# A nanobody against a DUF503 protein, edit by edit

The surface this nanobody covers is largely helical, with adjoining loops and a short stretch of strand, and it mixes aromatic and aliphatic side chains with charged ones. It belongs to a DUF503 domain-containing protein from Thermotogota.

Target sequence: MHVGYMTYLLRLYGISSLKEKRAVIKPVLNDLRRKFNASVVETGKHDSKQESEITVCMVANERGELDSLFQSVWQRIIWNGLEVSGEDGEIW

Starting nanobody (VHH) sequence: DVQLVESGGGLVQPGGSLRLSCAASGFIFGIYAMGWFRQAPGKEREFIGAILWLSGKAYYAVSEKGRFTISRDNSKNTLYLQMNSLRPEDTAVYYCAAAALLLGDDGEPEGVSYWGQGTLVTVSS

Folding the sequences together gives this model.
């Protein structure tokens, strides 16, 4: 059994208020939670209109399975229209 | 509604190239991403890559990096997939897709995906 997290640094364009940012970010958090049955939170850049940090945590029986799941999360974030400018995480 | 129509599929020899097109029509307001997926026989649908509307940045699945290029002609609302160095493993139905942000029943933003009917690409000698 392995547990892992990945923090994705996201870039946002055309956002003029933090209320608008939340309107863009909230659906993405919900989509990731539903699609992956994962724990998902915004963990940083809360006061930035141009950036967000989203952290995703999951568990699986095999390390390779987690690697594939985090790649799928990355693809899902892109499909939700968010630019990923960086990522960092760990699997135990 | 958004309608997506793919074209350009067909038979090509290994090592060859092919350019797929996807014409978007209808109510295209709210689209924030367009992209390409494919599905080989007996396999799950696979993400190839996408273009983000606001940044204009393209992203590609790691497995396809270097051989495929996604581009867009905004004046024609057309998405392209340029495929080079094709291999038999690239044989699949290729789908164009678009993502839009709409308000849900609870008044909160909700993502919606639109799909084309697909175009078959066969890579065979």
């Amino acid at each position: 059994m392995h547990v892992g997290y990945m923090t994705y640094l996201l870039r946002l364009y055309g956002i003029s208020s933090l209320k608008e940012k939340r309107a863009v970010i909230k659906p993405v958090l919900n989509d990731l939670r539903r699609k992956f049955n994962a724990s998902v939170v915004e963990t940083g850049k809360h006061d930035s209109k141009q950036e967000s940090e989203i952290t995703v945590c999951m568990v699986a029986n095999e390390r390779g399975e987690l690697d594939s799941l985090f790649q799928s999360v990355w693809q899902r974030i892109i499909w939700n229209g968010l630019e990923v400018s960086g990522e960092d995480g760990e699997i135990w | 509604d958004v309608q997506l129509v793919e074209s350009g599929g067909g038979l090509v020899q290994p090592g060859g190239s092919l350019r797929l097109s996807c014409a978007a029509s209808g109510f295209i307001f709210g689209i924030y991403a367009m992209g390409w997926f494919r599905q080989a026989p007996g396999k799950e649908r696979e993400f190839i890559g996408a273009i983000l509307w606001l940044s204009g940045k393209a992203y590609y699945a790691v497995s396809e990096k270097g051989r495929f290029t996604i581009s867009r002609d905004n004046s024609k609302n057309t998405l392209y997939l340029q495929m080079n160095s094709l291999r038999p493993e690239d044989t699949a139905v290729y789908y164009c897709a678009a993502a839009a942000l709409l308000l849900g029943d609870d008044g909160e933003p909700e993502g919606v995906s639109y799909w084309g009917q697909g175009t078959l690409v066969t890579v065979s000698s």

Every structure and binding outcome here comes from prediction, and none has been measured. Residues are numbered sequentially along each chain, without an antibody numbering scheme, and CDR1, CDR2 and CDR3 are the binder's variable loops. Each trial makes one edit to the best binder so far, called the incumbent, which is initially the starting design.

## Trial 1: Glu108Asp

For the Glu108Asp variant, predicted binding deteriorates sharply. In the incumbent, Glu108 of CDR3 forms a salt bridge with target Lys26, whereas the variant cannot be placed reliably on the target. Aspartate keeps the charge but is one methylene shorter, which suggests that reach matters. Glu108 stays.

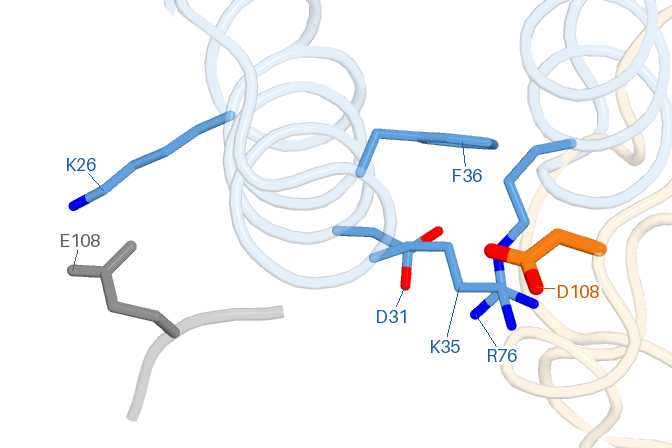
Glu108Asp laid onto the incumbent's pose near target Lys26 and Asp31, with the old side chain gray, the new one orange and target residues blue. Throughout, dashed lines are the polar contacts of just the one model drawn; the text counts only contacts that most of the models share.

## Trial 2: Tyr59Ile

The Tyr59Ile variant shows greatly reduced binding in the prediction and is dropped. Tyr59 in CDR2 lies against target Trp74, Ile78 and Glu83; with isoleucine, no dependable binding mode emerges. A branched aliphatic group is hydrophobic, but it probably cannot cover this patch as a broad ring does.

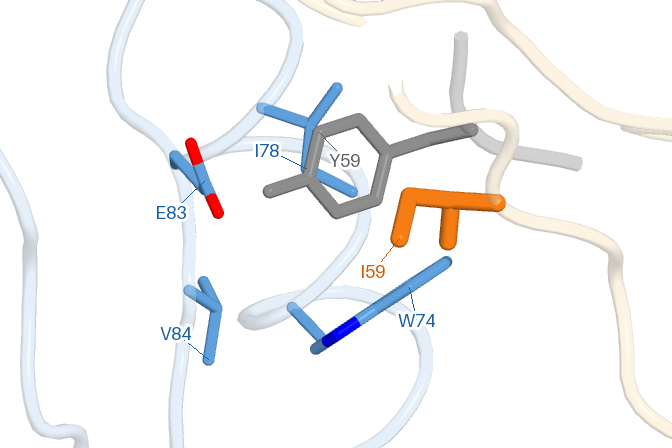
Tyr59Ile with target Trp74, Ile78, Glu83 and Val84.

## Trial 3: Ser55Met

Against the incumbent, the Ser55Met variant is expected to bind more weakly. Ser55 in CDR2 touches Tyr13 in a target loop. The variant's placement is uncertain, so it is only an inference that the long, nonpolar methionine fits poorly where a small polar residue sat. Serine is kept.

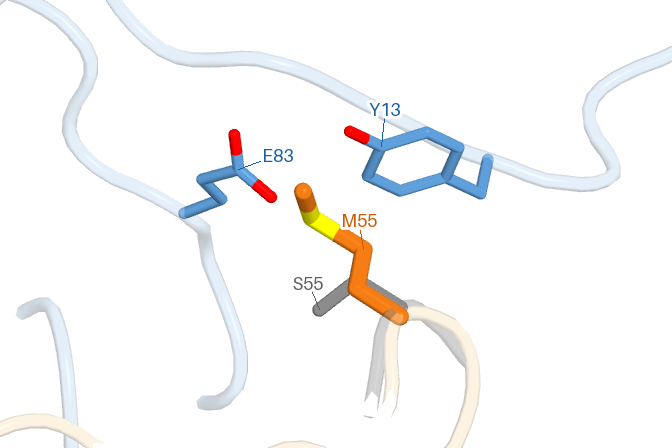
Ser55Met laid onto the incumbent's pose, with target Tyr13 and Glu83.

## Trial 4: Ser55Leu

Introducing Ser55Leu into the binder decreases its predicted affinity. Leucine might seem a natural partner for target Tyr13, yet again no trustworthy complex results. Together with methionine, it suggests that this loop position prefers something small or polar, and serine remains.

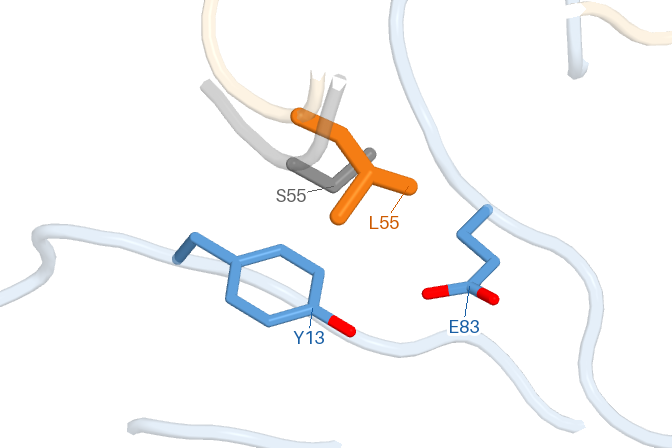
Ser55Leu with target Tyr13 and Glu83.

## Trial 5: Tyr59Asn

The edit is Tyr59Asn, and the result is modelled as a looser binder than the incumbent. A small amide replaces the ring that covers target Trp74 and Ile78, leaving the pose unresolved. Since neither asparagine nor isoleucine substitutes well, the aromatic surface is probably what counts. Tyr59 is retained.

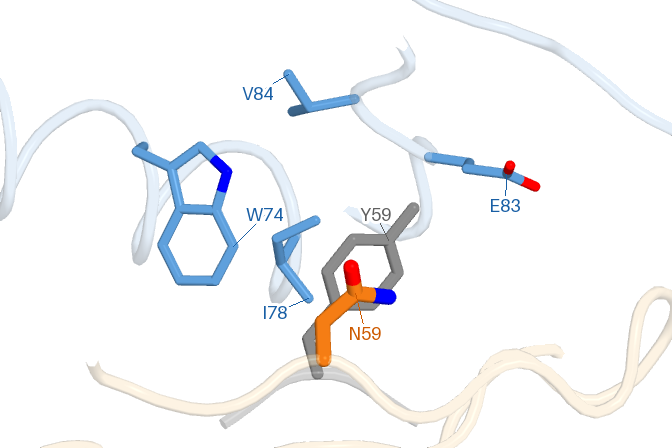
Tyr59Asn with target Trp74, Ile78, Glu83 and Val84.

## Trial 6: Ser113Tyr

With Ser113Tyr, computed binding deteriorates steeply, and the edit is discarded. Ser113 in CDR3 hydrogen-bonds to target Trp79, but the variant finds no convincing position. Tyrosine also carries a hydroxyl, though at the far end of a bulky ring, where it is unlikely to reproduce that bond.

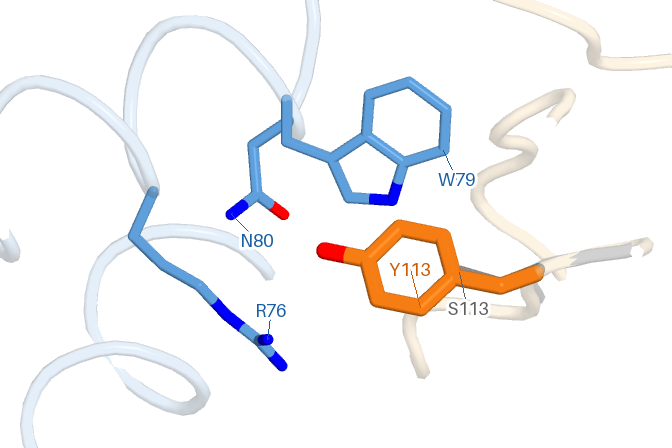
Ser113Tyr laid onto the incumbent's pose, with target Arg76, Trp79 and Asn80.

## Trial 7: Tyr32Val

The Tyr32Val variant shows improved predicted binding and becomes the incumbent. At this CDR1 position, valine rests against target Asn80 and Gly81 just as tyrosine does, while binder Leu54 loses its packing against target Tyr13. These contacts do not explain the gain, although a compact nonpolar group may settle more easily at the end of the target helix.

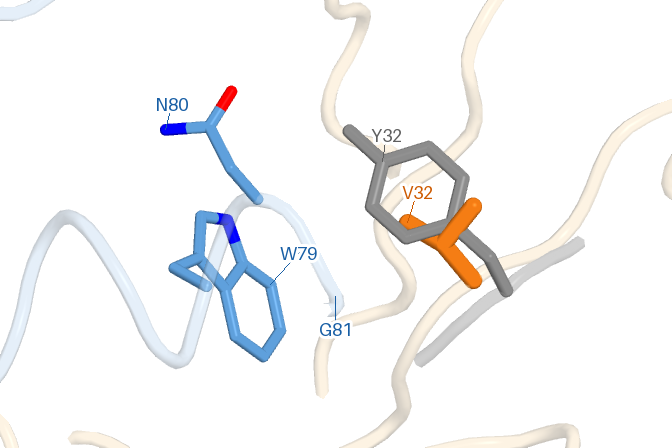
Tyr32Val with target Trp79, Asn80 and Gly81.

## Trial 8: Ser113Lys

Compared with the new incumbent, Ser113Lys is predicted to bind far more weakly and is set aside. The hydroxyl that bonds to target Trp79 is gone, and the complex is poorly defined. Lysine, like tyrosine, may simply be too large, and its charge could add a further cost.

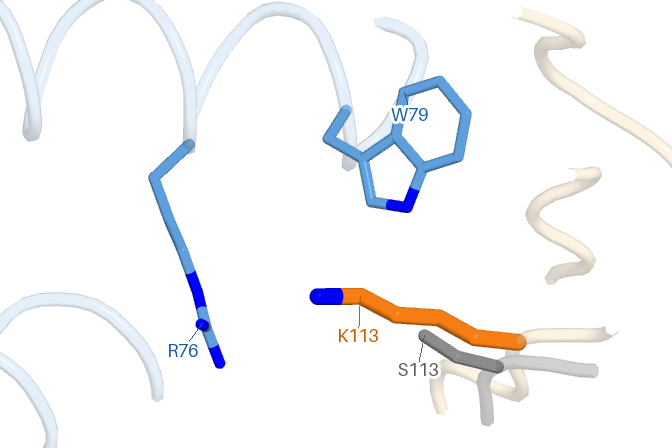
Ser113Lys with target Arg76 and Trp79.

## Trial 9: Leu54Tyr

Introducing Leu54Tyr leaves the computed affinity about the same. Leu54 in CDR2 now only grazes target Tyr13, whereas tyrosine packs against it. Pairing aromatic rings is often favorable, but this contact appears to add little, and the incumbent stands.

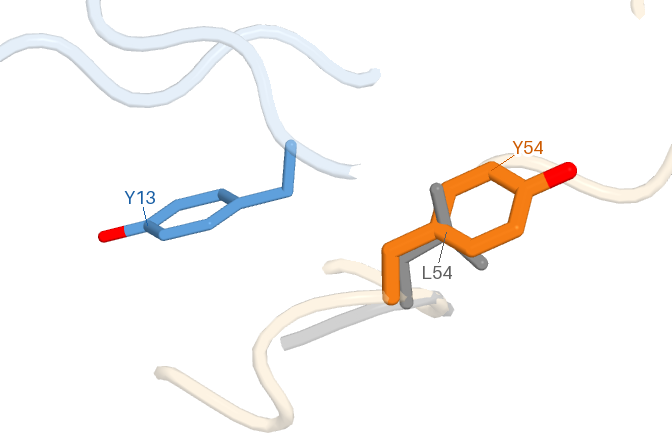
Leu54Tyr with target Tyr13.

## Trial 10: Ala50Gly

Here the edit is Ala50Gly, and it gives a much looser binder in the model. The methyl group of Ala50, in CDR2, sits against target Trp79; without it, the binder has no well-defined placement. Glycine may both leave a gap beside the indole ring and loosen the backbone. Alanine stays.

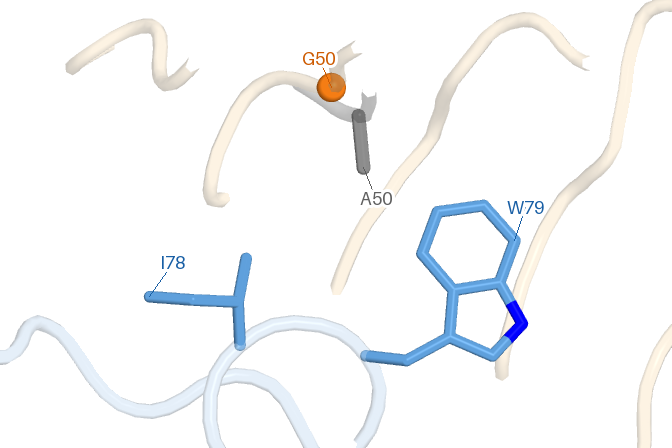
Ala50Gly with target Ile78 and Trp79.

## Trial 11: Ser113Ala

For the Ser113Ala variant, binding is expected to deteriorate. Alanine loses the hydrogen bond to target Trp79 and makes no consistent contact, although binder Leu54 regains its packing against target Tyr13. Because alanine adds no bulk, the loss points to the hydroxyl itself, with crowding perhaps behind the larger penalties for tyrosine and lysine. Ser113 is kept.

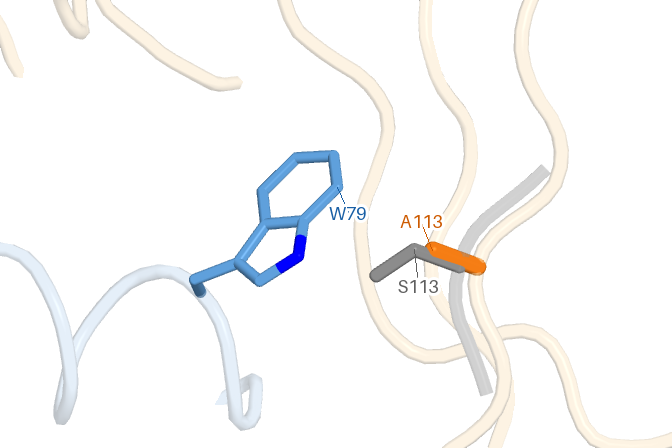
Ser113Ala with target Trp79.

## Trial 12: Gly35Met

The Gly35Met variant shows much reduced predicted binding and is not carried forward. Gly35 in CDR1 makes only glancing contact with target Trp79, and the variant's pose is too uncertain to read. Methionine plausibly fills space that the tryptophan needs.

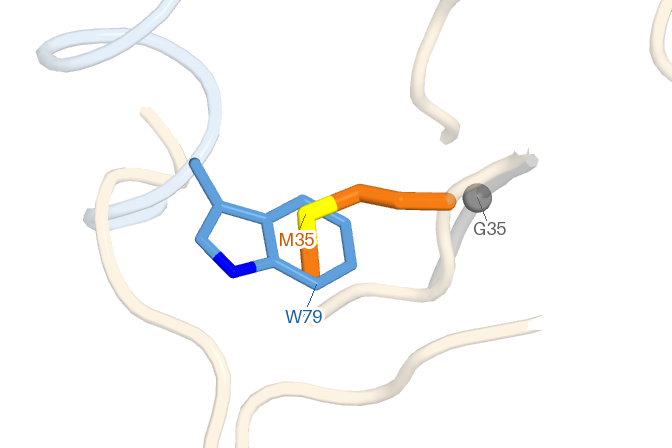
Gly35Met laid onto the incumbent's pose, with target Trp79.

## Trial 13: Ala50Ile

Relative to the incumbent, Ala50Ile is modelled as binding more weakly. Isoleucine keeps the contact with target Trp79 and reaches target Ile78. Binder Phe47 also gains packing against target Trp74, and binder Tyr59 a hydrogen bond to the backbone of target Val84. The added contacts do not account for the decline, but alongside glycine the result suggests that a methyl is the size that fits. Ala50 remains.

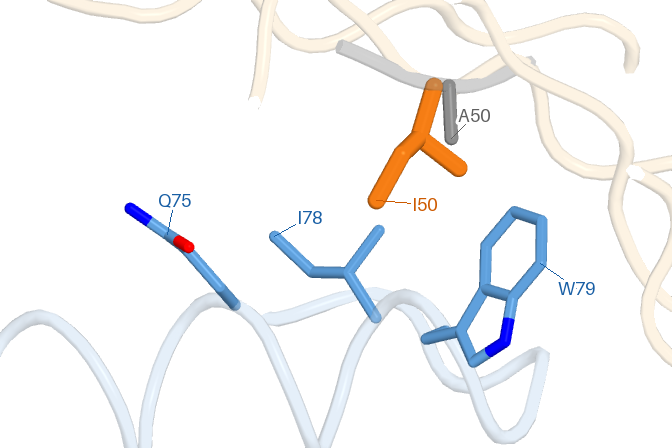
Ala50Ile with target Gln75, Ile78 and Trp79.

## Trial 14: Val32Gln

Introducing Val32Gln greatly decreases the expected affinity, so valine stays. Its packing against target Asn80 and Gly81 gives way to a complex that cannot be modelled with confidence. Glutamine is longer and more polar, consistent with a preference here for a compact nonpolar group.

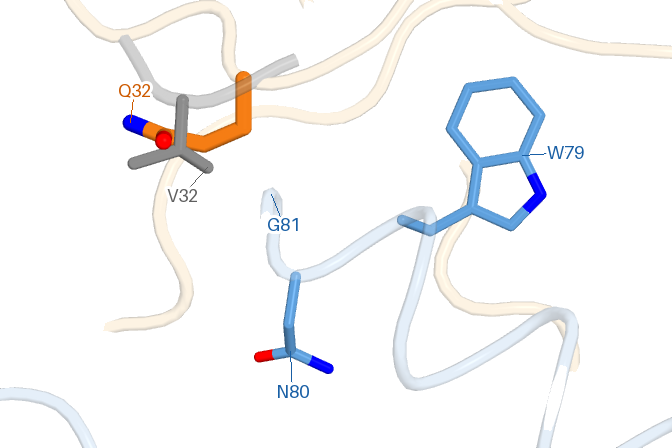
Val32Gln with target Trp79, Asn80 and Gly81.

## Trial 15: Gly111Leu

This trial evaluates Gly111Leu, and the variant is predicted to bind more tightly than the incumbent. Gly111 in CDR3 has no persistent contact with the target, whereas leucine reaches target Asp31 and Asn80. Binder Ser55 loses its contact with target Tyr13. Leucine probably fills unused space between the target's helices, and it may also stiffen the loop. The edit joins Tyr32Val in the incumbent.

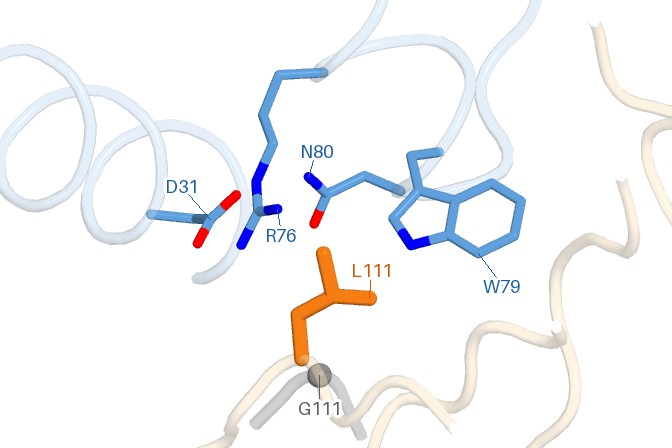
Gly111Leu with target Asp31, Arg76, Trp79 and Asn80.

## Trial 16: Val32Ser

With Val32Ser, modelled binding deteriorates. Serine still touches target Asn80 and adds a hydrogen bond to the backbone of target Trp79, but no longer packs against target Gly81. Binder Leu111 meanwhile gains contact with target Arg76 and Trp79. A new hydrogen bond must repay the cost of shedding water, and this one apparently cannot replace valine's nonpolar fit. Val32 is retained.

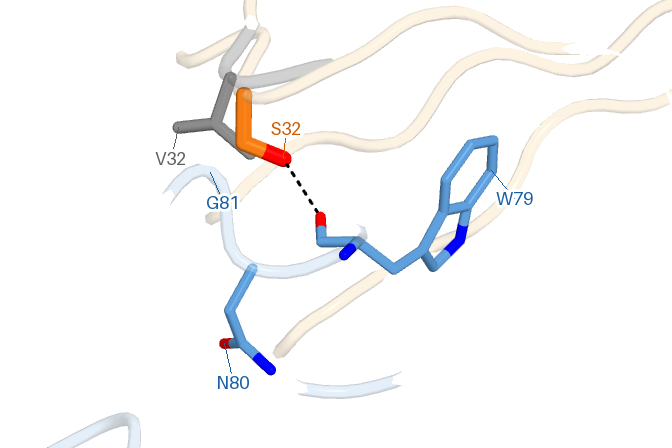
Val32Ser with target Trp79, Asn80 and Gly81.

## Trial 17: Ala98Ser

The Ala98Ser variant shows essentially unchanged binding in the prediction. Either residue at this CDR3 position only brushes target Trp79, so the added hydroxyl seems to find no useful partner on the target. The incumbent keeps alanine.

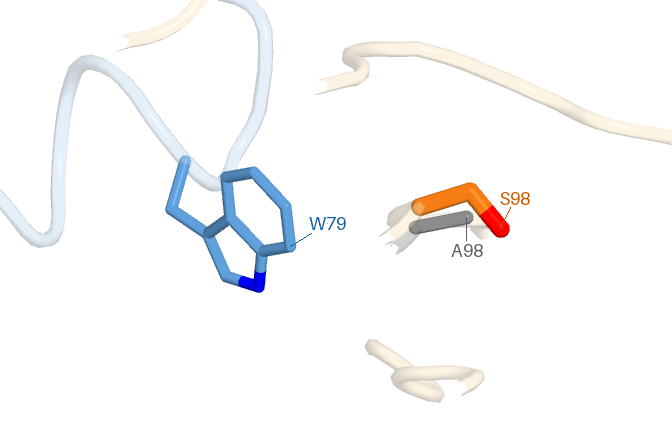
Ala98Ser with target Trp79.

## Trial 18: Ala99Arg

Set against the incumbent, Ala99Arg is expected to bind more tightly, and it is carried forward. Ala99 in CDR3 contacts target Trp79. Arginine preserves that packing while adding a salt bridge to target Asp31 and a hydrogen bond to target Asn80. Its hydrocarbon stem and charged tip suit this mixed surface, apparently outweighing the like charge of nearby target Arg76.

Other shifts may contribute. Binder Leu101 gains packing against target Val24 and Pro27, and binder Pro109 against target Ala23, while binder Tyr59 and Leu111 lose contact with target Glu83 and Asp31, respectively.

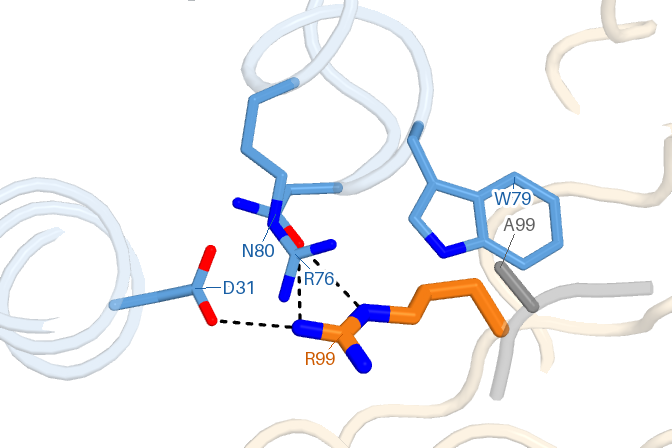
Ala99Arg with target Asp31, Arg76, Trp79 and Asn80.

## Trial 19: Ala33Phe

Introducing Ala33Phe sharply decreases the predicted affinity, and the incumbent holds. Ala33 in CDR1 lies against target Trp79, and phenylalanine reaches target Ile78 as well. Binder Ser55 and Lys57 gain contacts with target Glu83, and binder Trp115 with target Trp79. However, binder Ala50 loses target Trp79, binder Val32 loses target Asn80, and binder Arg99 loses its salt bridge to target Asp31. The large ring seems to push the interface out of its earlier fit.

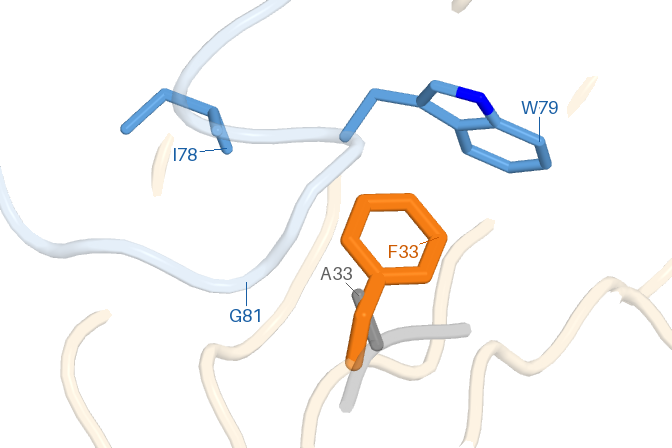
Ala33Phe with target Ile78, Trp79 and Gly81.

## The best design: Tyr32Val + Ala99Arg + Gly111Leu

The highest-ranked design carries Tyr32Val + Ala99Arg + Gly111Leu. It is predicted to bind far better than the starting design, and its interface is modelled with confidence.

Its sequence: DVQLVESGGGLVQPGGSLRLSCAASGFIFGIVAMGWFRQAPGKEREFIGAILWLSGKAYYAVSEKGRFTISRDNSKNTLYLQMNSLRPEDTAVYYCAARALLLGDDGEPELVSYWGQGTLVTVSS

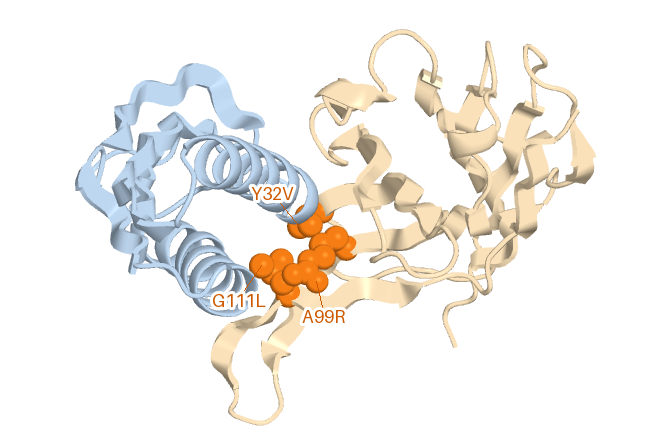
The whole final complex, with the target pale blue, the binder pale orange and the side chains changed by Tyr32Val + Ala99Arg + Gly111Leu as orange spheres.

## What this target wants from a binder

The predictions favor a close-fitting pocket for target Trp79, lined by binder Ala33, Phe37, Ala50, Ala97 and Arg99, with a hydrogen bond from binder Ser113. Small residues fare best at several binder positions around it: alanine at 33 and 50, glycine at 35 and serine at 113.

Beyond the pocket, they favor a compact nonpolar valine at binder position 32 against target Asn80 and Gly81, and an aromatic ring at 59 over target Trp74 and Ile78. In CDR3, longer side chains help: leucine at 111 to meet target Pro27, Val28 and Asn80, arginine at 99 to pair with target Asp31, and glutamate at 108 to reach target Lys26.

On the binder, they disfavor added bulk at 33, 35, 50 and 113, larger hydrophobic residues at 55, polar replacements at 32 and a shorter acid at 108. Removing the methyl at 50, the ring at 59 or the hydroxyl at 113 is also costly. Extra contacts alone are a poor guide, since several variants gain them and still lose predicted affinity.